Researcher: Which surface of the target does the binder cover? The target is a bacterial nucleotidyltransferase domain-containing protein: MVDATVMSAIRAYLDQVREAGIHVSRAVLFGSHARGQGGPDSDIDLVVIAPEFDPRPDRELVRRLWRVRATSDSRIEPIAAGVRQWEREDGSALLELARREGVEVG

The starting binder is this nanobody: QVQLQESGGGLVQAGGSLRLSCAASGSITSNTSYGWYRQAPGKQRELVAVIYGGRTAYADSVKGRFTISRDNAKNTVYLQMDSLRPEDTAVYYCNAGDVYTAADPYWGQGTQVTVSS

Predicted complex (target, then binder):
Amino acid sequence: MVDATVMSAIRAYLDQVREAGIHVSRAVLFGSHARGQGGPDSDIDLVVIAPEFDPRPDRELVRRLWRVRATSDSRIEPIAAGVRQWEREDGSALLELARREGVEVG
Amino acid sequence: QVQLQESGGGLVQAGGSLRLSCAASGSITSNTSYGWYRQAPGKQRELVAVIYGGRTAYADSVKGRFTISRDNAKNTVYLQMDSLRPEDTAVYYCNAGDVYTAADPYWGQGTQVTVSS
């Protein structure tokens, strides 16, 4: 069960990412918080899925995700993924982990 | 560009141990993530373990028996496999990607692990 305060932090982060011009379609929490094993200092591993990241995100878009993190919740470790990239199996171990154990968040 | 070379496979009896190595070279950074996959004959390739940003995760079938680790000085990733079972028999592949993006991963050629009963 994912802690409600972690979910609130993620939603606030995603709102700020959207305000920064990235059209987030989905986000997937994975790692210790998704398994219900996260502590207050545990990283929040988050796949951020948006069409702007297809076929791959440029450095400015990735930098934007990290800048928003700095003014939101510094535990968040965002991973940029394209919409089409998320929908196909491409051999990425991090995306595969997120697909297998992740919790979709809004 | 990243090049990966697996080693350490072989034949081992059930209950035994092996350590796989994956030597990485090329465009390696601290943001490189590594995965171990395996593929048994006639089956789909499956994720076994991943190491990213100082964290690890494992497939349920290997938790408590396998350990992924990384030696940054040698650019080498290891898979310590203990309490091996015949169903662990497969070709094991090392895979590398970037933690910031899910860009196309690099694959090694694979190393055979055979566990006899």
């Amino acid at each position: 069960m994912v802690d409600a305060t972690v979910m609130s932090a993620i939603r606030a982060y995603l709102d700020q990412v959207r305000e920064a011009g990235i059209h987030v379609s989905r986000a997937v929490l994975f790692g210790s918080h998704a398994r219900g094993q996260g502590g207050p200092d545990s990283d929040i591993d988050l796949v951020v899925i948006a069409p702007e990241f297809d076929p791959r995100p440029d450095r400015e878009l990735v930098r934007r995700l990290w800048r928003v993190r700095a003014t939101s919740d510094s535990r968040i470790e965002p991973i940029a993924a394209g919409v089409r990239q998320w929908e196909r199996e491409d051999g990425s171990a991090l995306l595969e982990l997120a697909r297998r154990e992740g919790v979709e968040v809004g | 560009q990243v090049q990966l070379q697996e080693s350490g496979g072989g034949l081992v009896q059930a209950g035994g141990s092996l350590r796989l190595s994956c030597a990485a070279s090329g465009s390696i950074t601290s943001n490189t993530s590594y995965g171990w996959y395996r593929q048994a004959p006639g089956k789909q390739r499956e994720l076994v373990a991943v190491i990213y940003g100082g964290r690890t995760a494992y497939a349920d079938s290997v938790k408590g028996r396998f350990t992924i680790s990384r030696d940054n000085a040698k650019n080498t990733v290891y898979l310590q496999m203990d309490s091996l079972r015949p169903e662990d028999t497969a070709v094991y592949y090392c895979n590398a990607g970037d933690v910031y993006t899910a860009a196309d991963p690099y694959w090694g050629q694979g190393t055979q692990v055979t566990v006899s009963s």

Modeller: It covers a hydrophobic helix bearing the target's Ala93, Leu94 and Leu97, and the preceding loop at Gly91. CDR2 also reaches the target's Phe30, Asp43 and Asp45, while CDR3 extends to Trp66, Ala80 and Gln85. Numbering is sequential along each chain, with no antibody scheme. All structures and binding effects here are computed, not observed. Each variant is compared with the incumbent, the best design so far.

Researcher: How would you describe the impact of Y52H on binding?

Modeller: Negative, the prediction says. The binder's Tyr52, in CDR2, lies against the target's Phe30, Leu94 and Leu97 and hydrogen-bonds to Asp45. Histidine keeps only Leu94, so its smaller, more polar ring probably covers this patch too poorly. CDR3 also loses its backbone hydrogen bond with the target's Ala80. The starting design remains the incumbent.

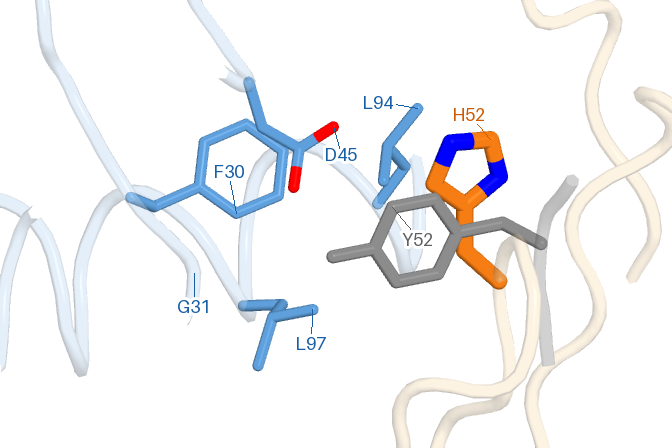
Y52H, with the old side chain in gray, the new one in orange, and the target's residues, including Phe30, Asp45, Leu94 and Leu97, in blue. These views use one predicted model apiece and draw its polar contacts as dashes; the text goes by what most predictions agree on, which may be fewer bonds.

Researcher: Does the variant with Y100F and A102P gain or lose affinity?

Modeller: It is predicted to lose affinity, so neither CDR3 mutation is kept. Phe100 still meets the target's Trp66, but without the backbone bond to Ala80. Pro102 trades the target's Gln85 and Leu95 for Pro57 and Val62. That suggests a displaced loop, though I can't assign it to either mutation.

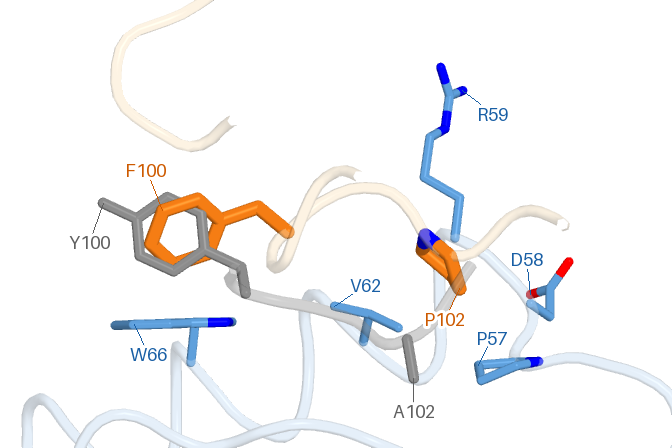
Y100F and A102P near the target's Pro57, Val62 and Trp66, with the old binder laid onto the new pose.

Researcher: Does P105V alter how well the binder holds on?

Modeller: Yes, the predicted hold becomes firmer. Pro105, late in CDR3, rests on the target's Gly91. Valine keeps that contact and adds Ser92, so its branched side chain may fit this loop more closely. This variant becomes the incumbent.

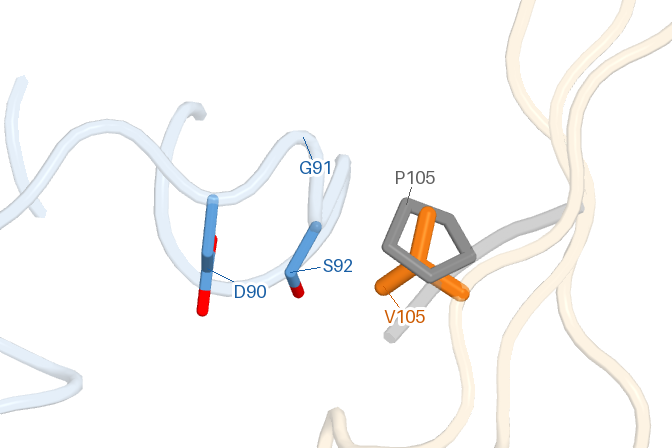
P105V beside the target's Asp90, Gly91 and Ser92.

Researcher: What does Y34F do to binding?

Modeller: Nothing notable; predicted binding holds steady. Neither ring at this CDR1 position makes lasting contact with the target, so the hydroxyl has no interface role to lose. The incumbent stays.

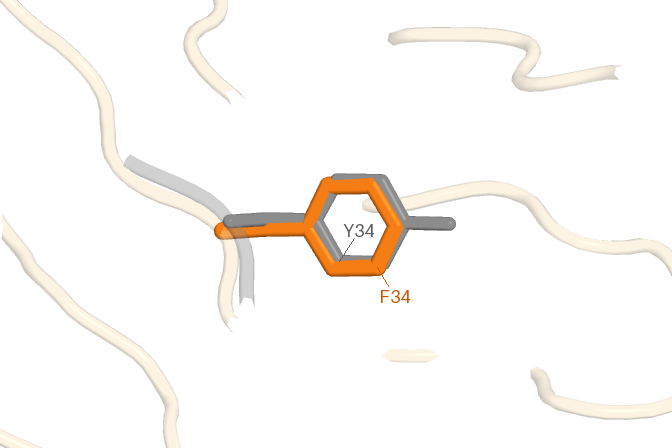
Y34F, with no target residue close enough to be drawn.

Researcher: Should Y52W, R55K, A57E and Y100R go into the affinity-maturation round together?

Modeller: Yes; they are predicted to boost binding, and all enter the incumbent. In CDR2, Trp52 keeps tyrosine's contacts and also presses against the target's Asp45, while Lys55 preserves the salt bridges to Asp43 and Asp45. Glu57 stays against the target's Leu97 and gains a salt bridge to Arg35, despite the nearby negative charge of Glu101. In CDR3, Arg100 retains the target's Trp66 and Ala80 and adds Val62. Broader coverage and charge pairing are plausible reasons, but no single mutation can take the credit.

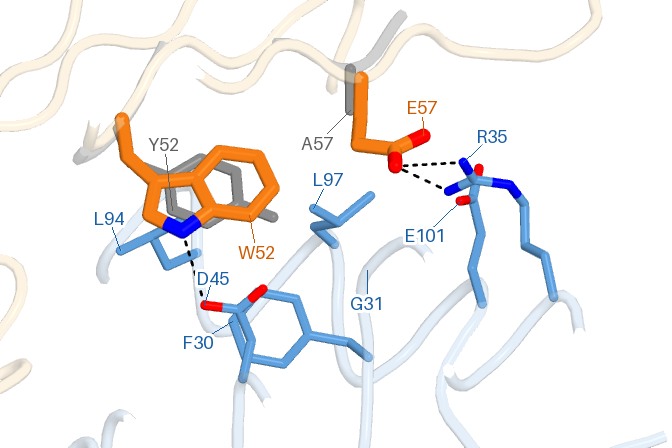
Y52W and A57E among the target's Phe30, Arg35, Asp45, Leu94, Leu97 and Glu101.

Researcher: What's the likely effect of G97S with V99A?

Modeller: A predicted gain in binding, so both CDR3 mutations are carried forward. Ser97 brushes the target's Ser92, where glycine had no stable contact. Ala99 only grazes the target's Ile79 and Leu94, whereas valine sat against Leu94. Such light contacts don't explain the gain.

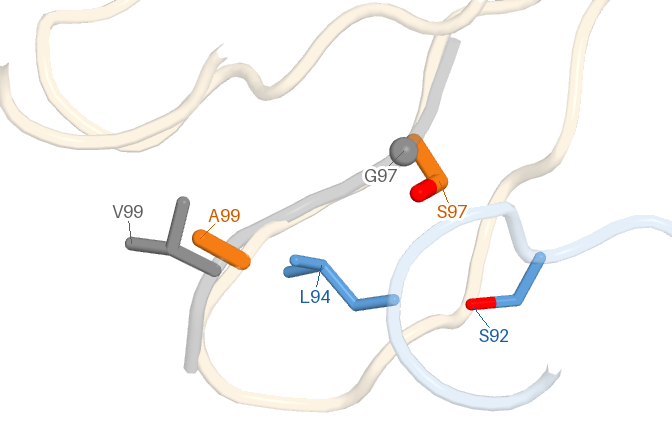
G97S and V99A near the target's Ser92 and Leu94.

Researcher: How would you describe the combined impact of V50G, K55Q, S97D and A102G?

Modeller: Strongly negative in the prediction, and none is kept. The variant has no reliable docked position, so its contacts can't be read. In the incumbent, Val50 covers the target's Ala93 and Leu94, Lys55 pairs with both aspartates, Ser97 skims Ser92, and Ala102 meets Gln85 and Leu95. Removing hydrophobic bulk and a positive charge together may be too much, but the cause isn't isolated.

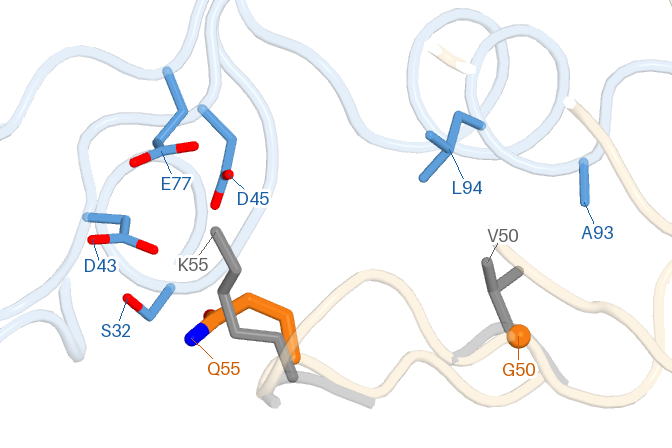
V50G and K55Q near the target's Asp43, Asp45, Ala93 and Leu94, with the variant laid onto the earlier design's pose.

Researcher: Tell me whether Y34F, E57A, R100I and A102P together gain or lose affinity.

Modeller: Neither; predicted affinity is about the same, and the incumbent stands. Phe34 stays out of contact. Ala57 gives up the target's Arg35 but also ends the like-charge approach to Glu101, which may offset that. Ile100 loses the target's Val62 yet holds Trp66 and the Ala80 bond. Pro102 keeps the target's Gln85 and Leu95 and adds Ile79.

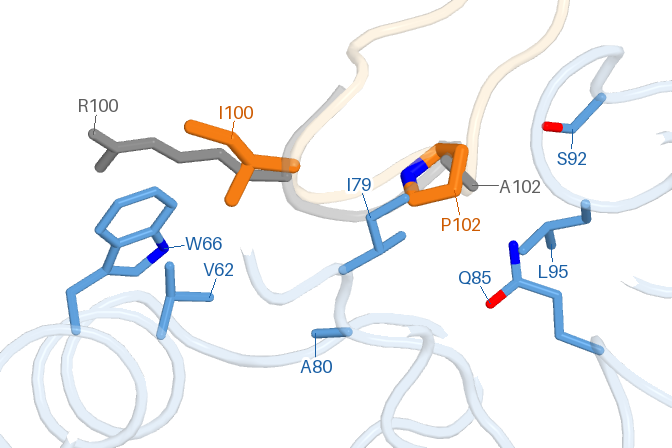
R100I and A102P with the target's Val62, Trp66, Ile79, Ala80, Gln85 and Leu95.

Researcher: Do W52L, Y58H, T101M and V105Y together alter the binder's hold?

Modeller: Yes, the predicted hold is greatly reduced, and the set is dropped. Leu52 merely grazes the target's Leu94, abandoning Phe30, Asp45 and Leu97. His58, also in CDR2, loses a faint contact with the target's Glu101. In CDR3, Met101 keeps the target's Pro57 and gains Val62 but loses the bond to Gln85, while Tyr105 keeps Gly91 without Ser92. Given Y52H, I suspect the missing large ring at 52, though the others may contribute.

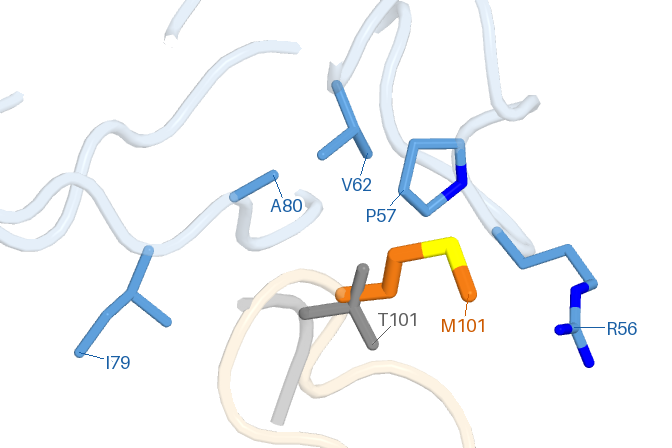
T101M near the target's Arg56, Pro57, Val62, Ile79 and Ala80.

Researcher: What does A102P do on its own?

Modeller: Predicted binding barely moves, so the incumbent keeps alanine. Proline preserves the Leu95 contact and the backbone bond to the target's Gln85, and adds Ile79, while the binder's Thr101 loses its own Gln85 bond. Proline is thus tolerated in this background, and the earlier loss alongside Y100F may reflect that partner or the different incumbent.

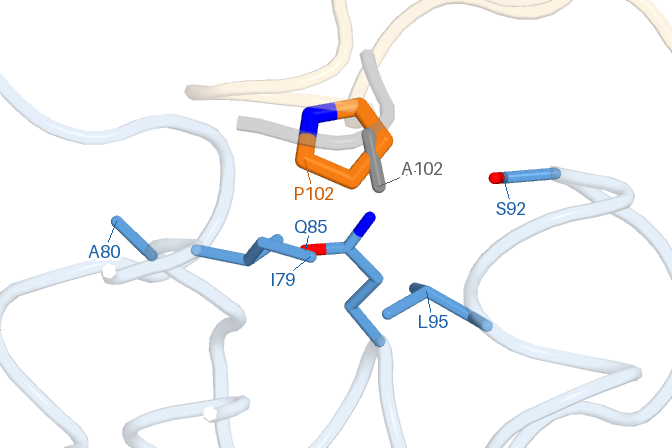
A102P beside the target's Ile79, Gln85 and Leu95.

Researcher: Should S33A go into the maturation round?

Modeller: It's optional; computed binding seems unaffected, and the incumbent keeps serine. Either small side chain at this CDR1 position touches the target's Leu94, so the hydroxyl looks dispensable. The binder's Trp52 loses its hydrogen bond to the target's Asp45 without evident cost.

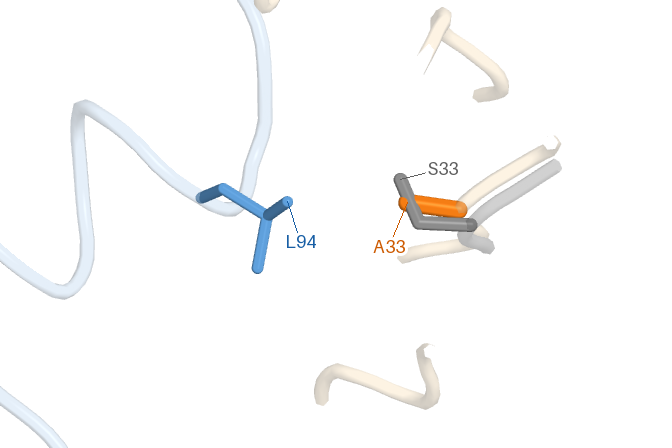
S33A next to the target's Leu94.

Researcher: What's the likely effect of E57Y with D104Y?

Modeller: No real change is predicted, and neither is adopted. Tyr57 gives up the salt bridge to the target's Arg35 and lies against Leu97 and Glu101. In CDR3, Tyr104 replaces a salt bridge to the target's Arg56 with close contact. Aromatic surface may compensate for the lost charge pairs.

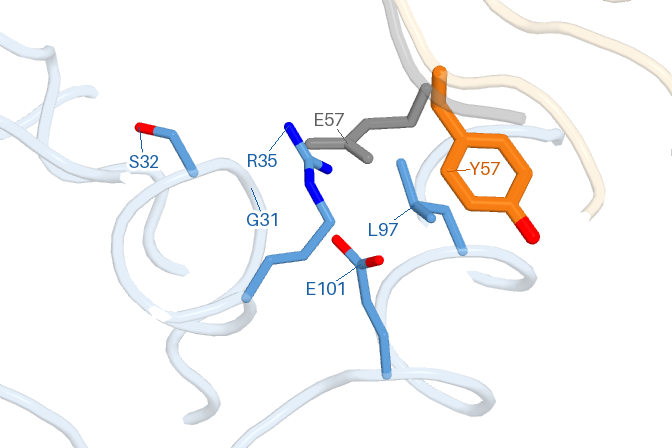
E57Y near the target's Arg35, Leu97 and Glu101.

Researcher: How would you describe the impact of R100E?

Modeller: Negligible, by the prediction, so the incumbent keeps arginine. Glutamate makes the same contacts with the target's Val62 and Trp66 and the same backbone bond with Ala80. Tolerating a charge reversal suggests that this position works through its backbone and side-chain carbons.

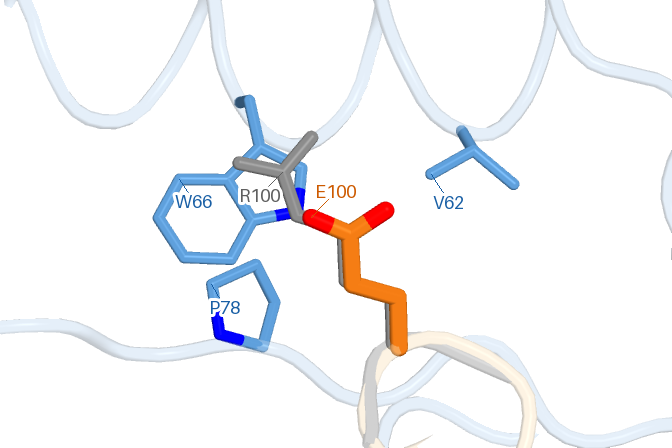
R100E with the target's Val62, Trp66 and Pro78.

Researcher: Does the variant with S33Y, V50A, Y58L and D104E gain or lose affinity?

Modeller: It loses predicted affinity and is set aside. Tyr33 keeps the target's Leu94 and adds a hydrogen bond to Ser92, and Glu104 keeps the Arg56 salt bridge. However, Ala50 hardly reaches the target's Ala93 and Leu94, Leu58 loses the light touch on Glu101, and CDR3 loses the Ala80 bond. Thinner cover on the helix or a shifted CDR3 could be responsible.

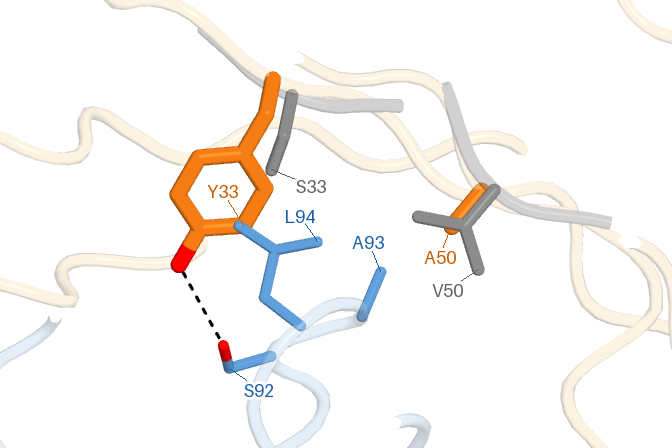
S33Y and V50A beside the target's Ser92, Ala93 and Leu94.

Researcher: Do G35K, E57D, A99V and D104N together alter the hold?

Modeller: Yes, the modelled hold is much weaker, so none is retained. Asp57 reproduces glutamate's contacts, Val99 returns to the target's Leu94, and Asn104 trades the Arg56 salt bridge for a hydrogen bond. In CDR1, Lys35 presses on the target's Ala93, which glycine only skimmed. The binder's Ser33, Tyr37 and Leu47 all lose contacts with that helix, so I suspect crowding by lysine, although it isn't tested alone.

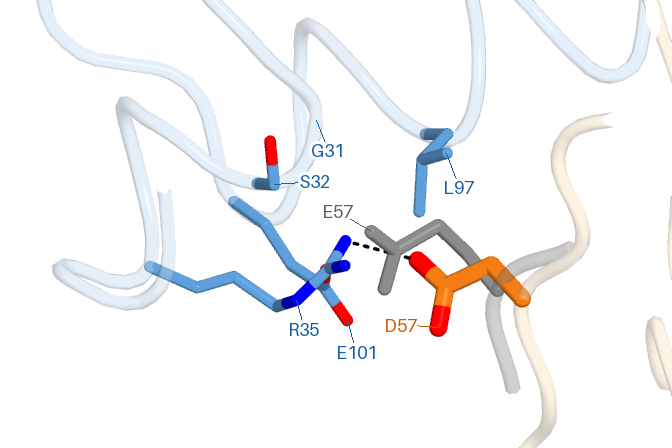
E57D near the target's Arg35, Leu97 and Glu101.

Researcher: What do W52R and A99G do to binding?

Modeller: They are predicted to weaken it, and the incumbent stays. Gly99 grazes the target's Ile79 and Leu94 much as alanine does. Arg52 forms a salt bridge with the target's Asp45 and keeps Leu94, but loses Phe30 and Leu97. A charge pair apparently can't replace the aromatic coverage, though glycine's flexibility may also matter.

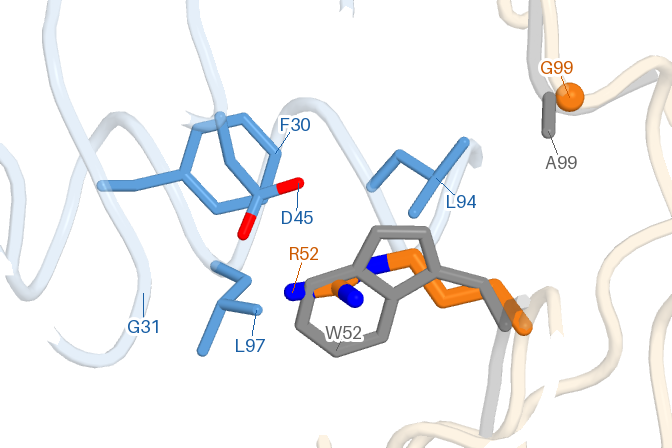
W52R and A99G near the target's Phe30, Asp45, Leu94 and Leu97.

Researcher: Which design comes out best overall?

Modeller: The one carrying Y52W, R55K, A57E, G97S, V99A, Y100R and P105V. It has a confidently modelled interface and is predicted to bind far better than the start. Its sequence is: QVQLQESGGGLVQAGGSLRLSCAASGSITSNTSYGWYRQAPGKQRELVAVIWGGKTEYADSVKGRFTISRDNAKNTVYLQMDSLRPEDTAVYYCNASDARTAADVYWGQGTQVTVSS

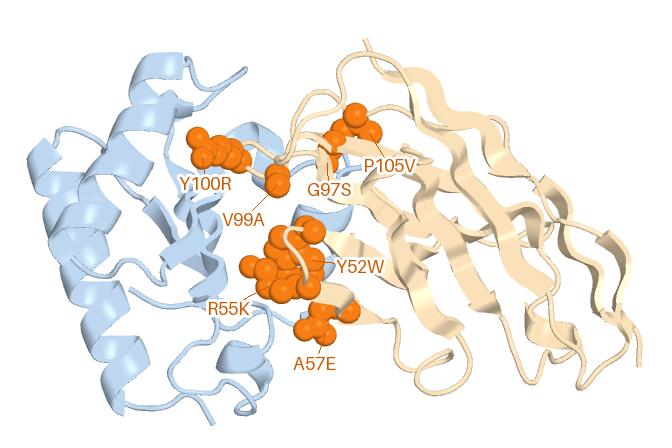
The final complex, with the target in pale blue, the binder in pale orange, and side chains that differ from the start as orange spheres.

Researcher: What does this target want from a binder?

Modeller: The predictions favor close cover of its hydrophobic helix. That means a large aromatic at binder position 52, spanning the target's Phe30, Leu94 and Leu97, supported by Leu47 and Val50. Next to it they favor a positive side chain at 55, facing the target's Asp43 and Asp45. The binder's Tyr37 and Asn95 hydrogen-bond to the target's backbone at Gly91, and Trp107 rests there too.

In CDR3, they favor valine at 105, serine at 97 paired with alanine at 99, and a conformation that preserves the backbone bonds from 100 and 102 to the target's Ala80 and Gln85. Position 100 accepts either charge, and the salt bridges from 57 and 104 appear replaceable.

They argue against histidine at 52. With less certainty, since these come in combinations, they also disfavor leucine or arginine there, shrinking Val50, neutralizing 55, and placing a long, charged side chain at binder position 35.